Target, the ribonucleotide-diphosphate reductase alpha subunit from Rhodobacterales: MASFRMDCVLEWDGILSDPMTLTVNVIPDGPDHRGAGSFAMPTRFIGTAMRSEAPLRAIAHDGSGFDLTVHRFDMTTGIAYFRTLGALPVEDRRSA

Starting binder: RRFRIILTMFSSDLSESDSEAIEAGLNIVRANGGRVTRKVFYDVYMVLKDHFGDDFRLILEEVN

Backbone model:
Amino acid sequence: MASFRMDCVLEWDGILSDPMTLTVNVIPDGPDHRGAGSFAMPTRFIGTAMRSEAPLRAIAHDGSGFDLTVHRFDMTTGIAYFRTLGALPVEDRRSA
Amino acid sequence: RRFRIILTMFSSDLSESDSEAIEAGLNIVRANGGRVTRKVFYDVYMVLKDHFGDDFRLILEEVN
């Protein structure tokens, strides 16, 4: 399973987080790829990120990114766990 | 052995007070130095239960 780190901001309903980093694991899904991963939950997104009604968007410096939903929140560490919505832009990666 | 507290199955219509309730739970863990005991877990559970009723799931999970 390939993984990578992505420097980005999270966006929901026009609201942006401070700069942050995602850890993304690439998961094969037939002909496509999906992602799953984790990030330190920004304080202003805590309640919003746990909602399933509106996904968050991760946006890198170049404007590229993907949508994600948070399905687990570790209340001990503040780390959220997510899955991507739709196909992940493909990069073949080795574990580093 | 160490434990962590996982929040899942969050499906209610969310409000500003929802975020405040989750933060209150998080602050209980922080007030205990990040240490997870059965009392800490129970205190977090009660805060969330009081606010969310049955619309959440809180799990005590072993870290290996």

All structures here are models, and every effect on binding is a computed estimate that no experiment has tested.

## Step 1: positions 10 and 13

Is mutating the binder from F to Y at position 10 and D to R at position 13 likely to harm binding?

Result: Yes, binding is predicted to weaken. Neither the starting binder nor this loop variant docks convincingly, so no contacts explain the difference. The start remains the parent sequence, the best design so far.

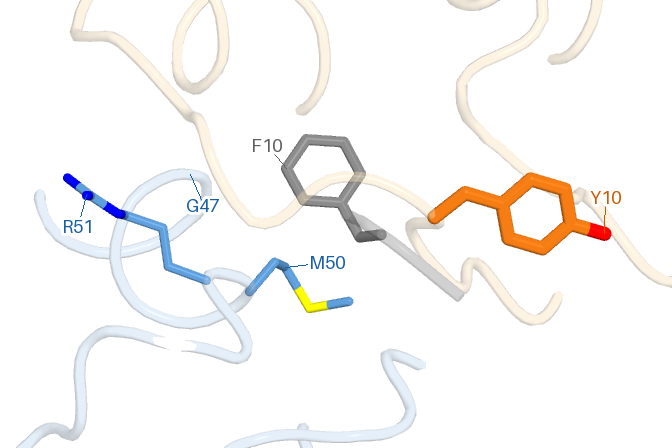
F to Y at binder position 10 near target G47, M50 and R51, with the old side chain gray, the new one orange and target residues blue. In every panel, a dashed line is a polar contact in that particular model; the text goes by what most predictions agree on, which may be fewer bonds.

## Step 2: positions 7, 22 and 36

Are L to Y at position 7, I to V at position 22 and V to F at position 36 bad news for predicted binding?

Result: Yes, predicted binding suffers. The mutations resize side chains in the binder's first strand, first helix and a loop, but its placement stays uncertain and the cause unknown. All are dropped.

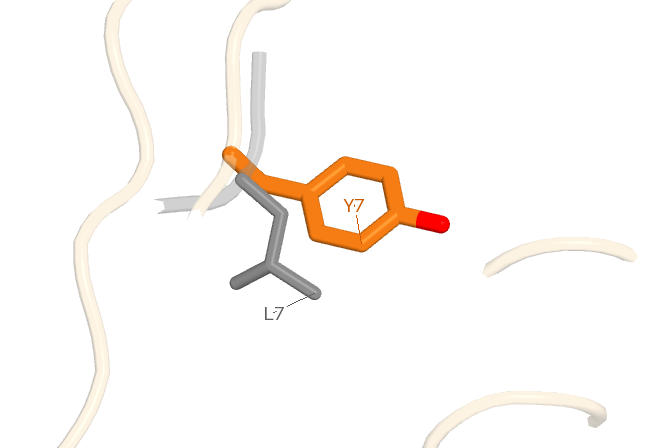
L to Y at position 7, with the old binder overlaid on the new pose and no target residue near enough to draw.

## Step 3: positions 7 and 58

Would L to S at position 7 with L to W at position 58 be expected to mature affinity?

Result: No, modeled affinity erodes. One binder strand loses a hydrophobic side chain and the other gains a bulky one, with still no reliable docking to interpret. The parent sequence stays.

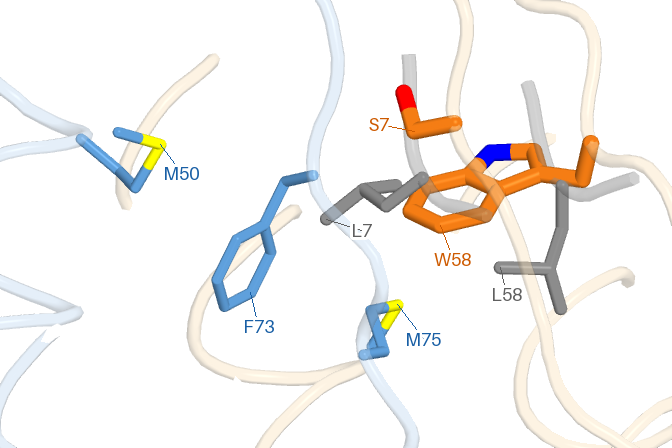
L to S at position 7 and L to W at position 58, with target M50, F73 and M75.

## Step 4: positions 6, 15 and 36

What do I to Q at position 6, S to Q at position 15 and V to Q at position 36 do to modeled binding?

Result: They weaken it in the prediction. Polar glutamines enter the binder's first strand and two loops, but no trustworthy interface emerges to show why. None is kept.

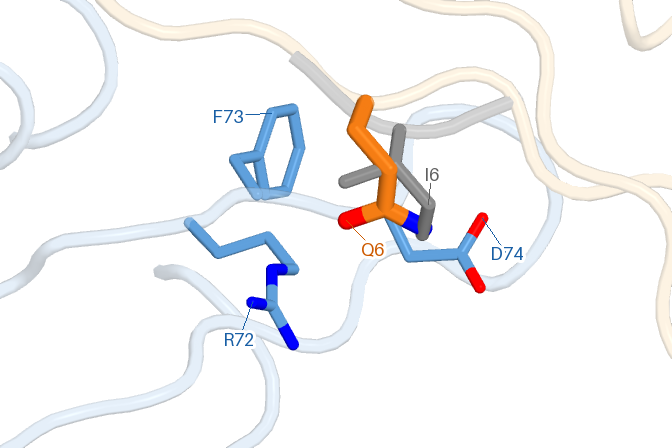
I to Q at position 6, with target R72, F73 and D74.

## Step 5: positions 4 and 26

After R to H at position 4 and L to M at position 26, is the binder predicted to hold the target more or less avidly?

Result: Far more avidly, the prediction says. A well-defined complex appears. On the binder's first strand, H4 hydrogen bonds to target D74 and rests against D74 and T76. On its first helix, M26 meets target F73 and M75.

Histidine offers a hydrogen bond without arginine's full charge, and flexible methionine plausibly suits that hydrophobic patch. The credit cannot be divided, and both enter the parent sequence.

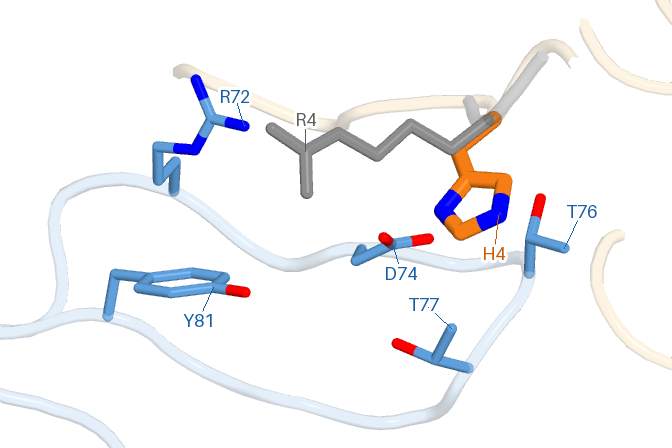
R to H at position 4, with target R72, D74, T76, T77 and Y81.

## Step 6: position 6

Is I to K at position 6 likely to harm binding?

Result: Yes, the predicted harm is large. Binder I6, on the first strand, lies against target R72 and D74, and with lysine the docking becomes uncertain again. Lysine might have paired with D74, but repulsion from R72 or the loss of a branched, strand-favoring side chain may matter more. I6 stays.

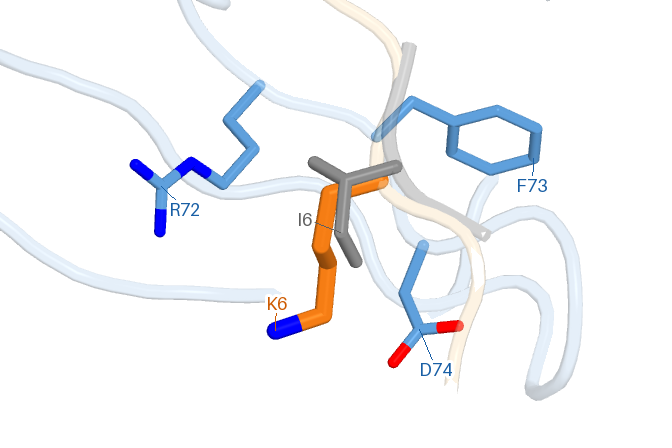
I to K at position 6, with target R72, F73 and D74.

## Step 7: position 29

Is V to I at position 29 bad news for predicted binding?

Result: No, good news: predicted binding rises. In the binder's first helix, V29 touches target T76, whereas I29 reaches M75 as well. The extra carbon probably extends the hydrophobic packing, although binder I5 loses its own contact with M75. I29 joins the parent sequence.

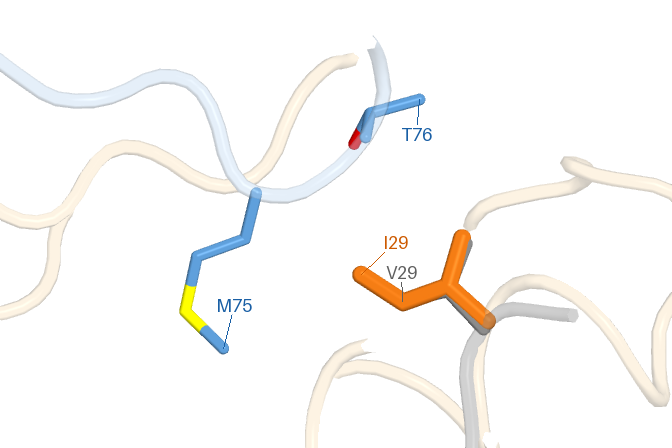
V to I at position 29, with target M75 and T76.

## Step 8: position 14

Would L to P at position 14 be expected to mature affinity?

Result: Yes, modeled affinity improves. In the loop after the binder's first strand, L14 only grazes target R51, while P14 settles against target W12, T48 and S52. Binder T8, M9 and S11 also gain contacts with target R72, R51 and E53, respectively. Proline seems to seat this stretch more closely, and it is carried forward.

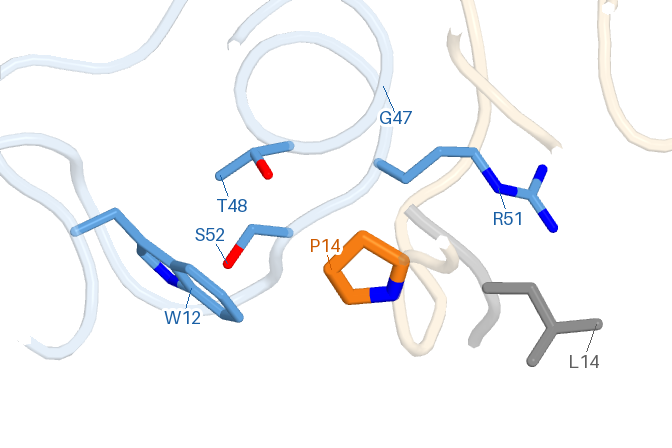
L to P at position 14, with the old binder overlaid on the new pose, near target W12, G47, T48, R51 and S52.

## Step 9: positions 11, 13 and 57

What do S to R at position 11, D to G at position 13 and R to E at position 57 do to modeled binding?

Result: They strengthen it in the prediction. Binder S11 merely leans on target E53, but R11 hydrogen bonds to the target backbone at A49, S52 and V70, and to the S52 side chain. Arginine's long reach and multiple donors suit such a site.

Binder D13 has no lasting contact, whereas G13 forms a backbone-to-backbone hydrogen bond with target R51. Binder F10 and P14 also engage R51, though P14 leaves target S52 and binder I22 leaves target M50. Position 57, on the second strand, makes no steady contact either way. The loop probably supplies the gain, and all three mutations are kept.

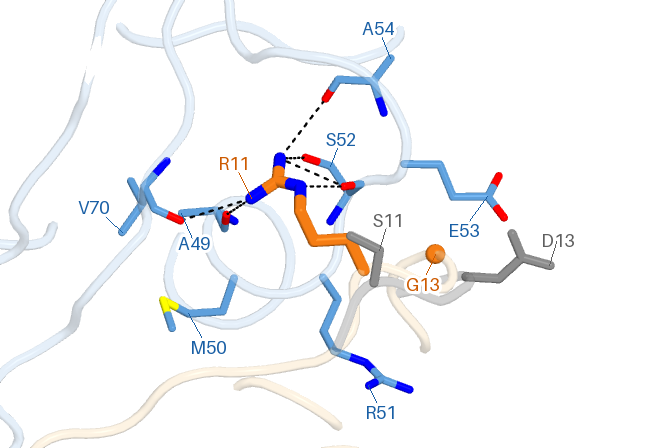
S to R at position 11 and D to G at position 13, with target A49 through A54 and V70.

## Step 10: positions 14, 19 and 61

After P to V at position 14, S to A at position 19 and E to Y at position 61, is the binder predicted to hold on more or less avidly?

Result: Far less avidly, by prediction. Binder V14 only skims target G47 and R51, where proline fits against W12, T48 and R51. In the first helix, A19 touches target I46 but lacks serine's hydroxyl to bond with the G47 backbone. On the second strand, Y61 forfeits glutamate's salt bridge to target R72.

Binder F10 and R11 lose hydrogen bonds too. No single mutation can be blamed, and all are discarded.

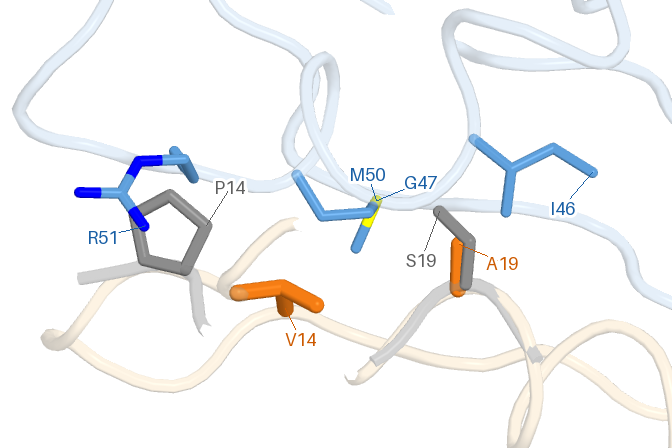
P to V at position 14 and S to A at position 19, with the old binder overlaid on the new pose, near target I46, G47, M50 and R51.

## Step 11: position 18

Is D to E at position 18 likely to harm binding?

Result: Yes, it is likely harmful. Binder D18, in the first helix, forms a salt bridge with target R51, while E18 just brushes target G47. Binder F10 gains packing, but I5, L7 and M9 lose contacts with the target's methionines. The charge is unchanged, so side-chain length appears to matter. D18 stays.

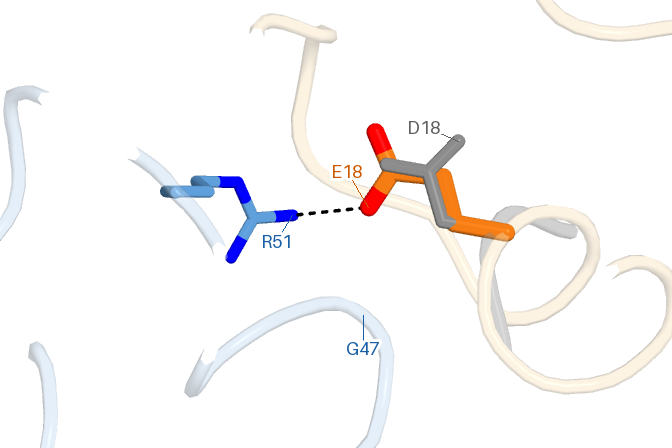
D to E at position 18, with target G47 and R51.

## Step 12: position 14

Is P to L at position 14 bad news for predicted binding?

Result: Yes, predicted binding suffers greatly. Back in the loop, leucine keeps proline's contacts with target W12 and T48 but misses R51. Binder M9 slips off target M50 and R51, and I5 off M75, despite new packing by F10. The surrounding segment seems to sit less well, and proline is retained.

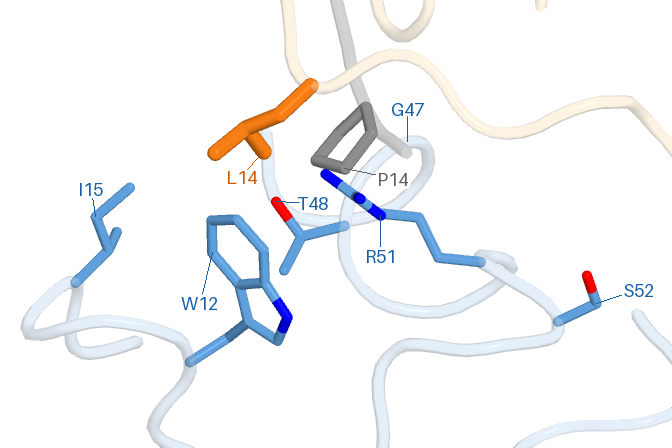
P to L at position 14, with target W12, I15, G47, T48, R51 and S52.

## Step 13: positions 11 and 23

Would R to E at position 11 with E to I at position 23 be expected to mature affinity?

Result: No, modeled affinity erodes sharply. Binder E11 loses all of arginine's hydrogen bonds, and neighboring F10 and S12 lose backbone bonds to target R51. Helix position 23 touches target I46 with either residue. Suspicion therefore falls on glutamate, which cannot donate to backbone carbonyls, though it is not tested alone. Neither mutation is kept.

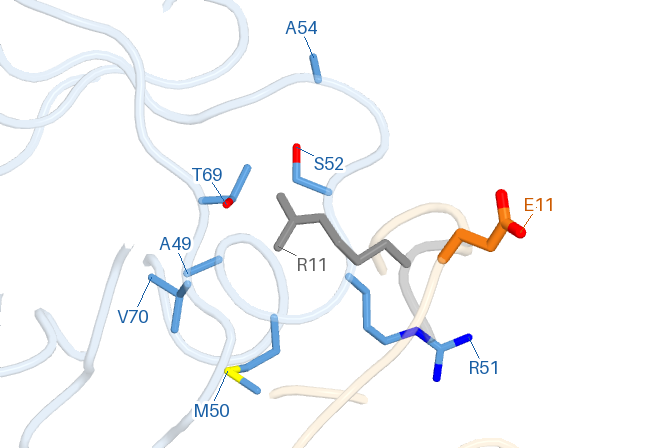
R to E at position 11, with target A49 through S52, A54, T69 and V70.

## Step 14: positions 4 and 19

What do H to R at position 4 and S to R at position 19 do to modeled binding?

Result: They greatly weaken it in the prediction. Binder R4 replaces histidine's hydrogen bond to target D74 with a salt bridge, but leaves T76 and brings positive charge near target R72. Binder R19 touches target T43 instead of bonding to G47, and binder M9 and F10 lose contacts with target R51. Either arginine could be responsible, and both are dropped.

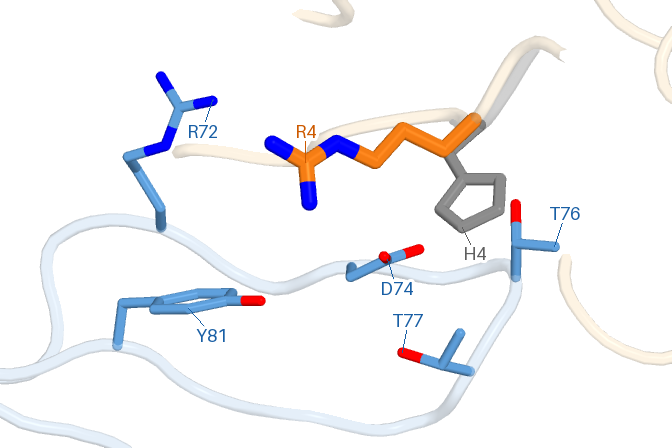
H to R at position 4, with target R72, D74, T76, T77 and Y81.

## Step 15: positions 11 and 13

After R to D at position 11 and G to D at position 13, is the binder predicted to hold on more or less avidly?

Result: Less avidly, the model suggests. Binder D11 gives up arginine's hydrogen bonds and sits near the like-charged target E53. Binder D13 hardly reaches target R51, and the backbone bonds from positions 10 and 13 vanish. Acidic residues seem a poor match here despite the nearby target arginine. The parent sequence stands.

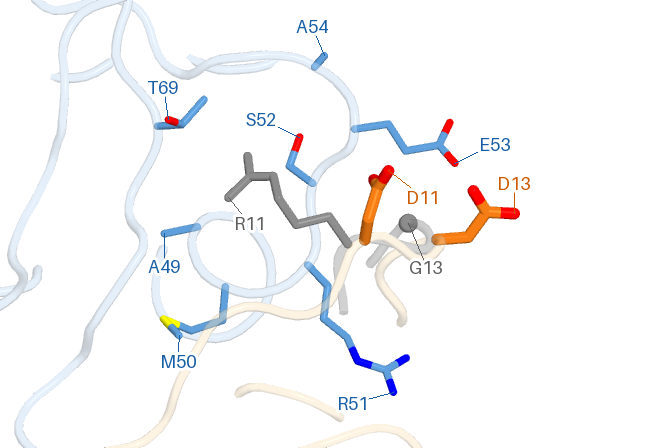
R to D at position 11 and G to D at position 13, with target A49 through A54 and T69.

## Step 16: position 13

Is G to Y at position 13 likely to harm binding?

Result: Yes, it is likely very harmful. Binder Y13 finds no stable contact, and both glycine's backbone bond to target R51 and that of binder F10 disappear. This single mutation suggests that glycine permits a close approach or loop shape that larger residues hinder. G13 stays.

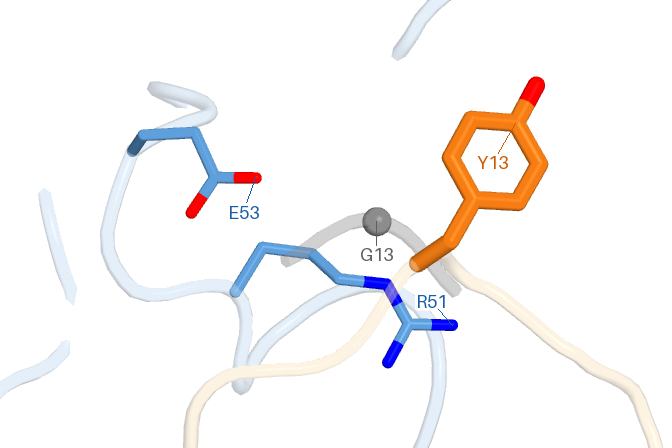
G to Y at position 13, with target R51 and E53.

## Step 17: position 14

Is P to Y at position 14 bad news for predicted binding?

Result: No, it is neutral news: predicted binding is about the same. Binder Y14 keeps proline's contacts with target W12, T48 and R51 and adds G47 and S52. Binder D18 and I22 gain packing, while R11 loses its bond to the target S52 side chain.

Proline's rigidity thus seems dispensable. In this loop, tyrosine and proline both cover target W12, T48 and R51, which leucine and valine fail to do. With no clear gain, P14 remains.

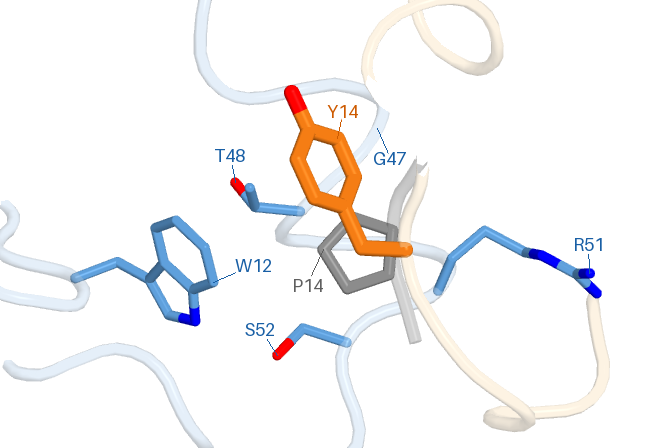
P to Y at position 14, with target W12, G47, T48, R51 and S52.

## Step 18: positions 4 and 26

Would H to L at position 4 with M to I at position 26 be expected to mature affinity?

Result: No, modeled affinity falls steeply. Binder L4 still touches target D74 and T76 but cannot supply histidine's hydrogen bond. Binder I26 meets target F73 and M75 as methionine does, though its branched shape may fit differently. Binder M9 and F10 again lose contacts with target R51. The two effects cannot be separated, and neither mutation is kept.

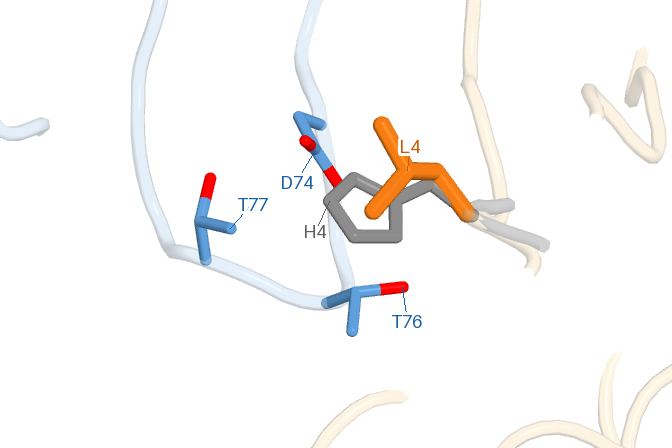
H to L at position 4, with target D74, T76 and T77.

## What this target favors

The best design comes from step 9 and is predicted to bind far better than the start, carrying H4, R11, G13, P14, M26, I29 and E57: RRFHIILTMFRSGPSESDSEAIEAGMNIIRANGGRVTRKVFYDVYMVLKDHFGDDFELILEEVN

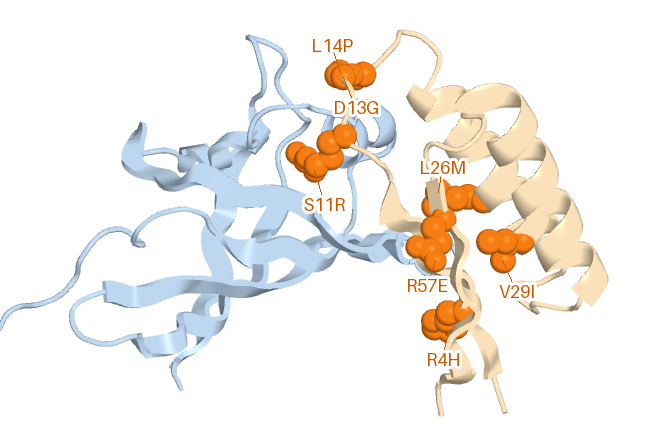
The whole final complex, with the target pale blue, the binder pale orange and side chains that differ from the start as orange spheres.

The predictions favor a binder strand that pairs with the target's, through backbone bonds from binder I5 and L7 to target M75 and F73. Hydrophobic side chains at binder positions 5, 7, 22, 26, 29, 44 and 48 cover the patch around those two residues, with methionine at 26 and isoleucine at 29. Beside it, the models prefer hydrogen-bonding histidine at 4 and uncharged isoleucine at 6, while binder E61 pairs with target R72.

The other anchor is target R51, held by backbone bonds from binder positions 10, 12 and 13 and salt bridges from D18 and D55. Here the predictions favor a long hydrogen-bond donor at binder position 11, glycine at 13, proline or tyrosine at 14, short aspartate at 18 and serine's hydroxyl at 19.

They argue against lysine at binder position 6, tyrosine at 13, leucine at 14 and glutamate at 18. Less certainly, since these appear only alongside other mutations, they disfavor arginine or leucine at 4, acidic residues at 11 and the loss of serine at 19.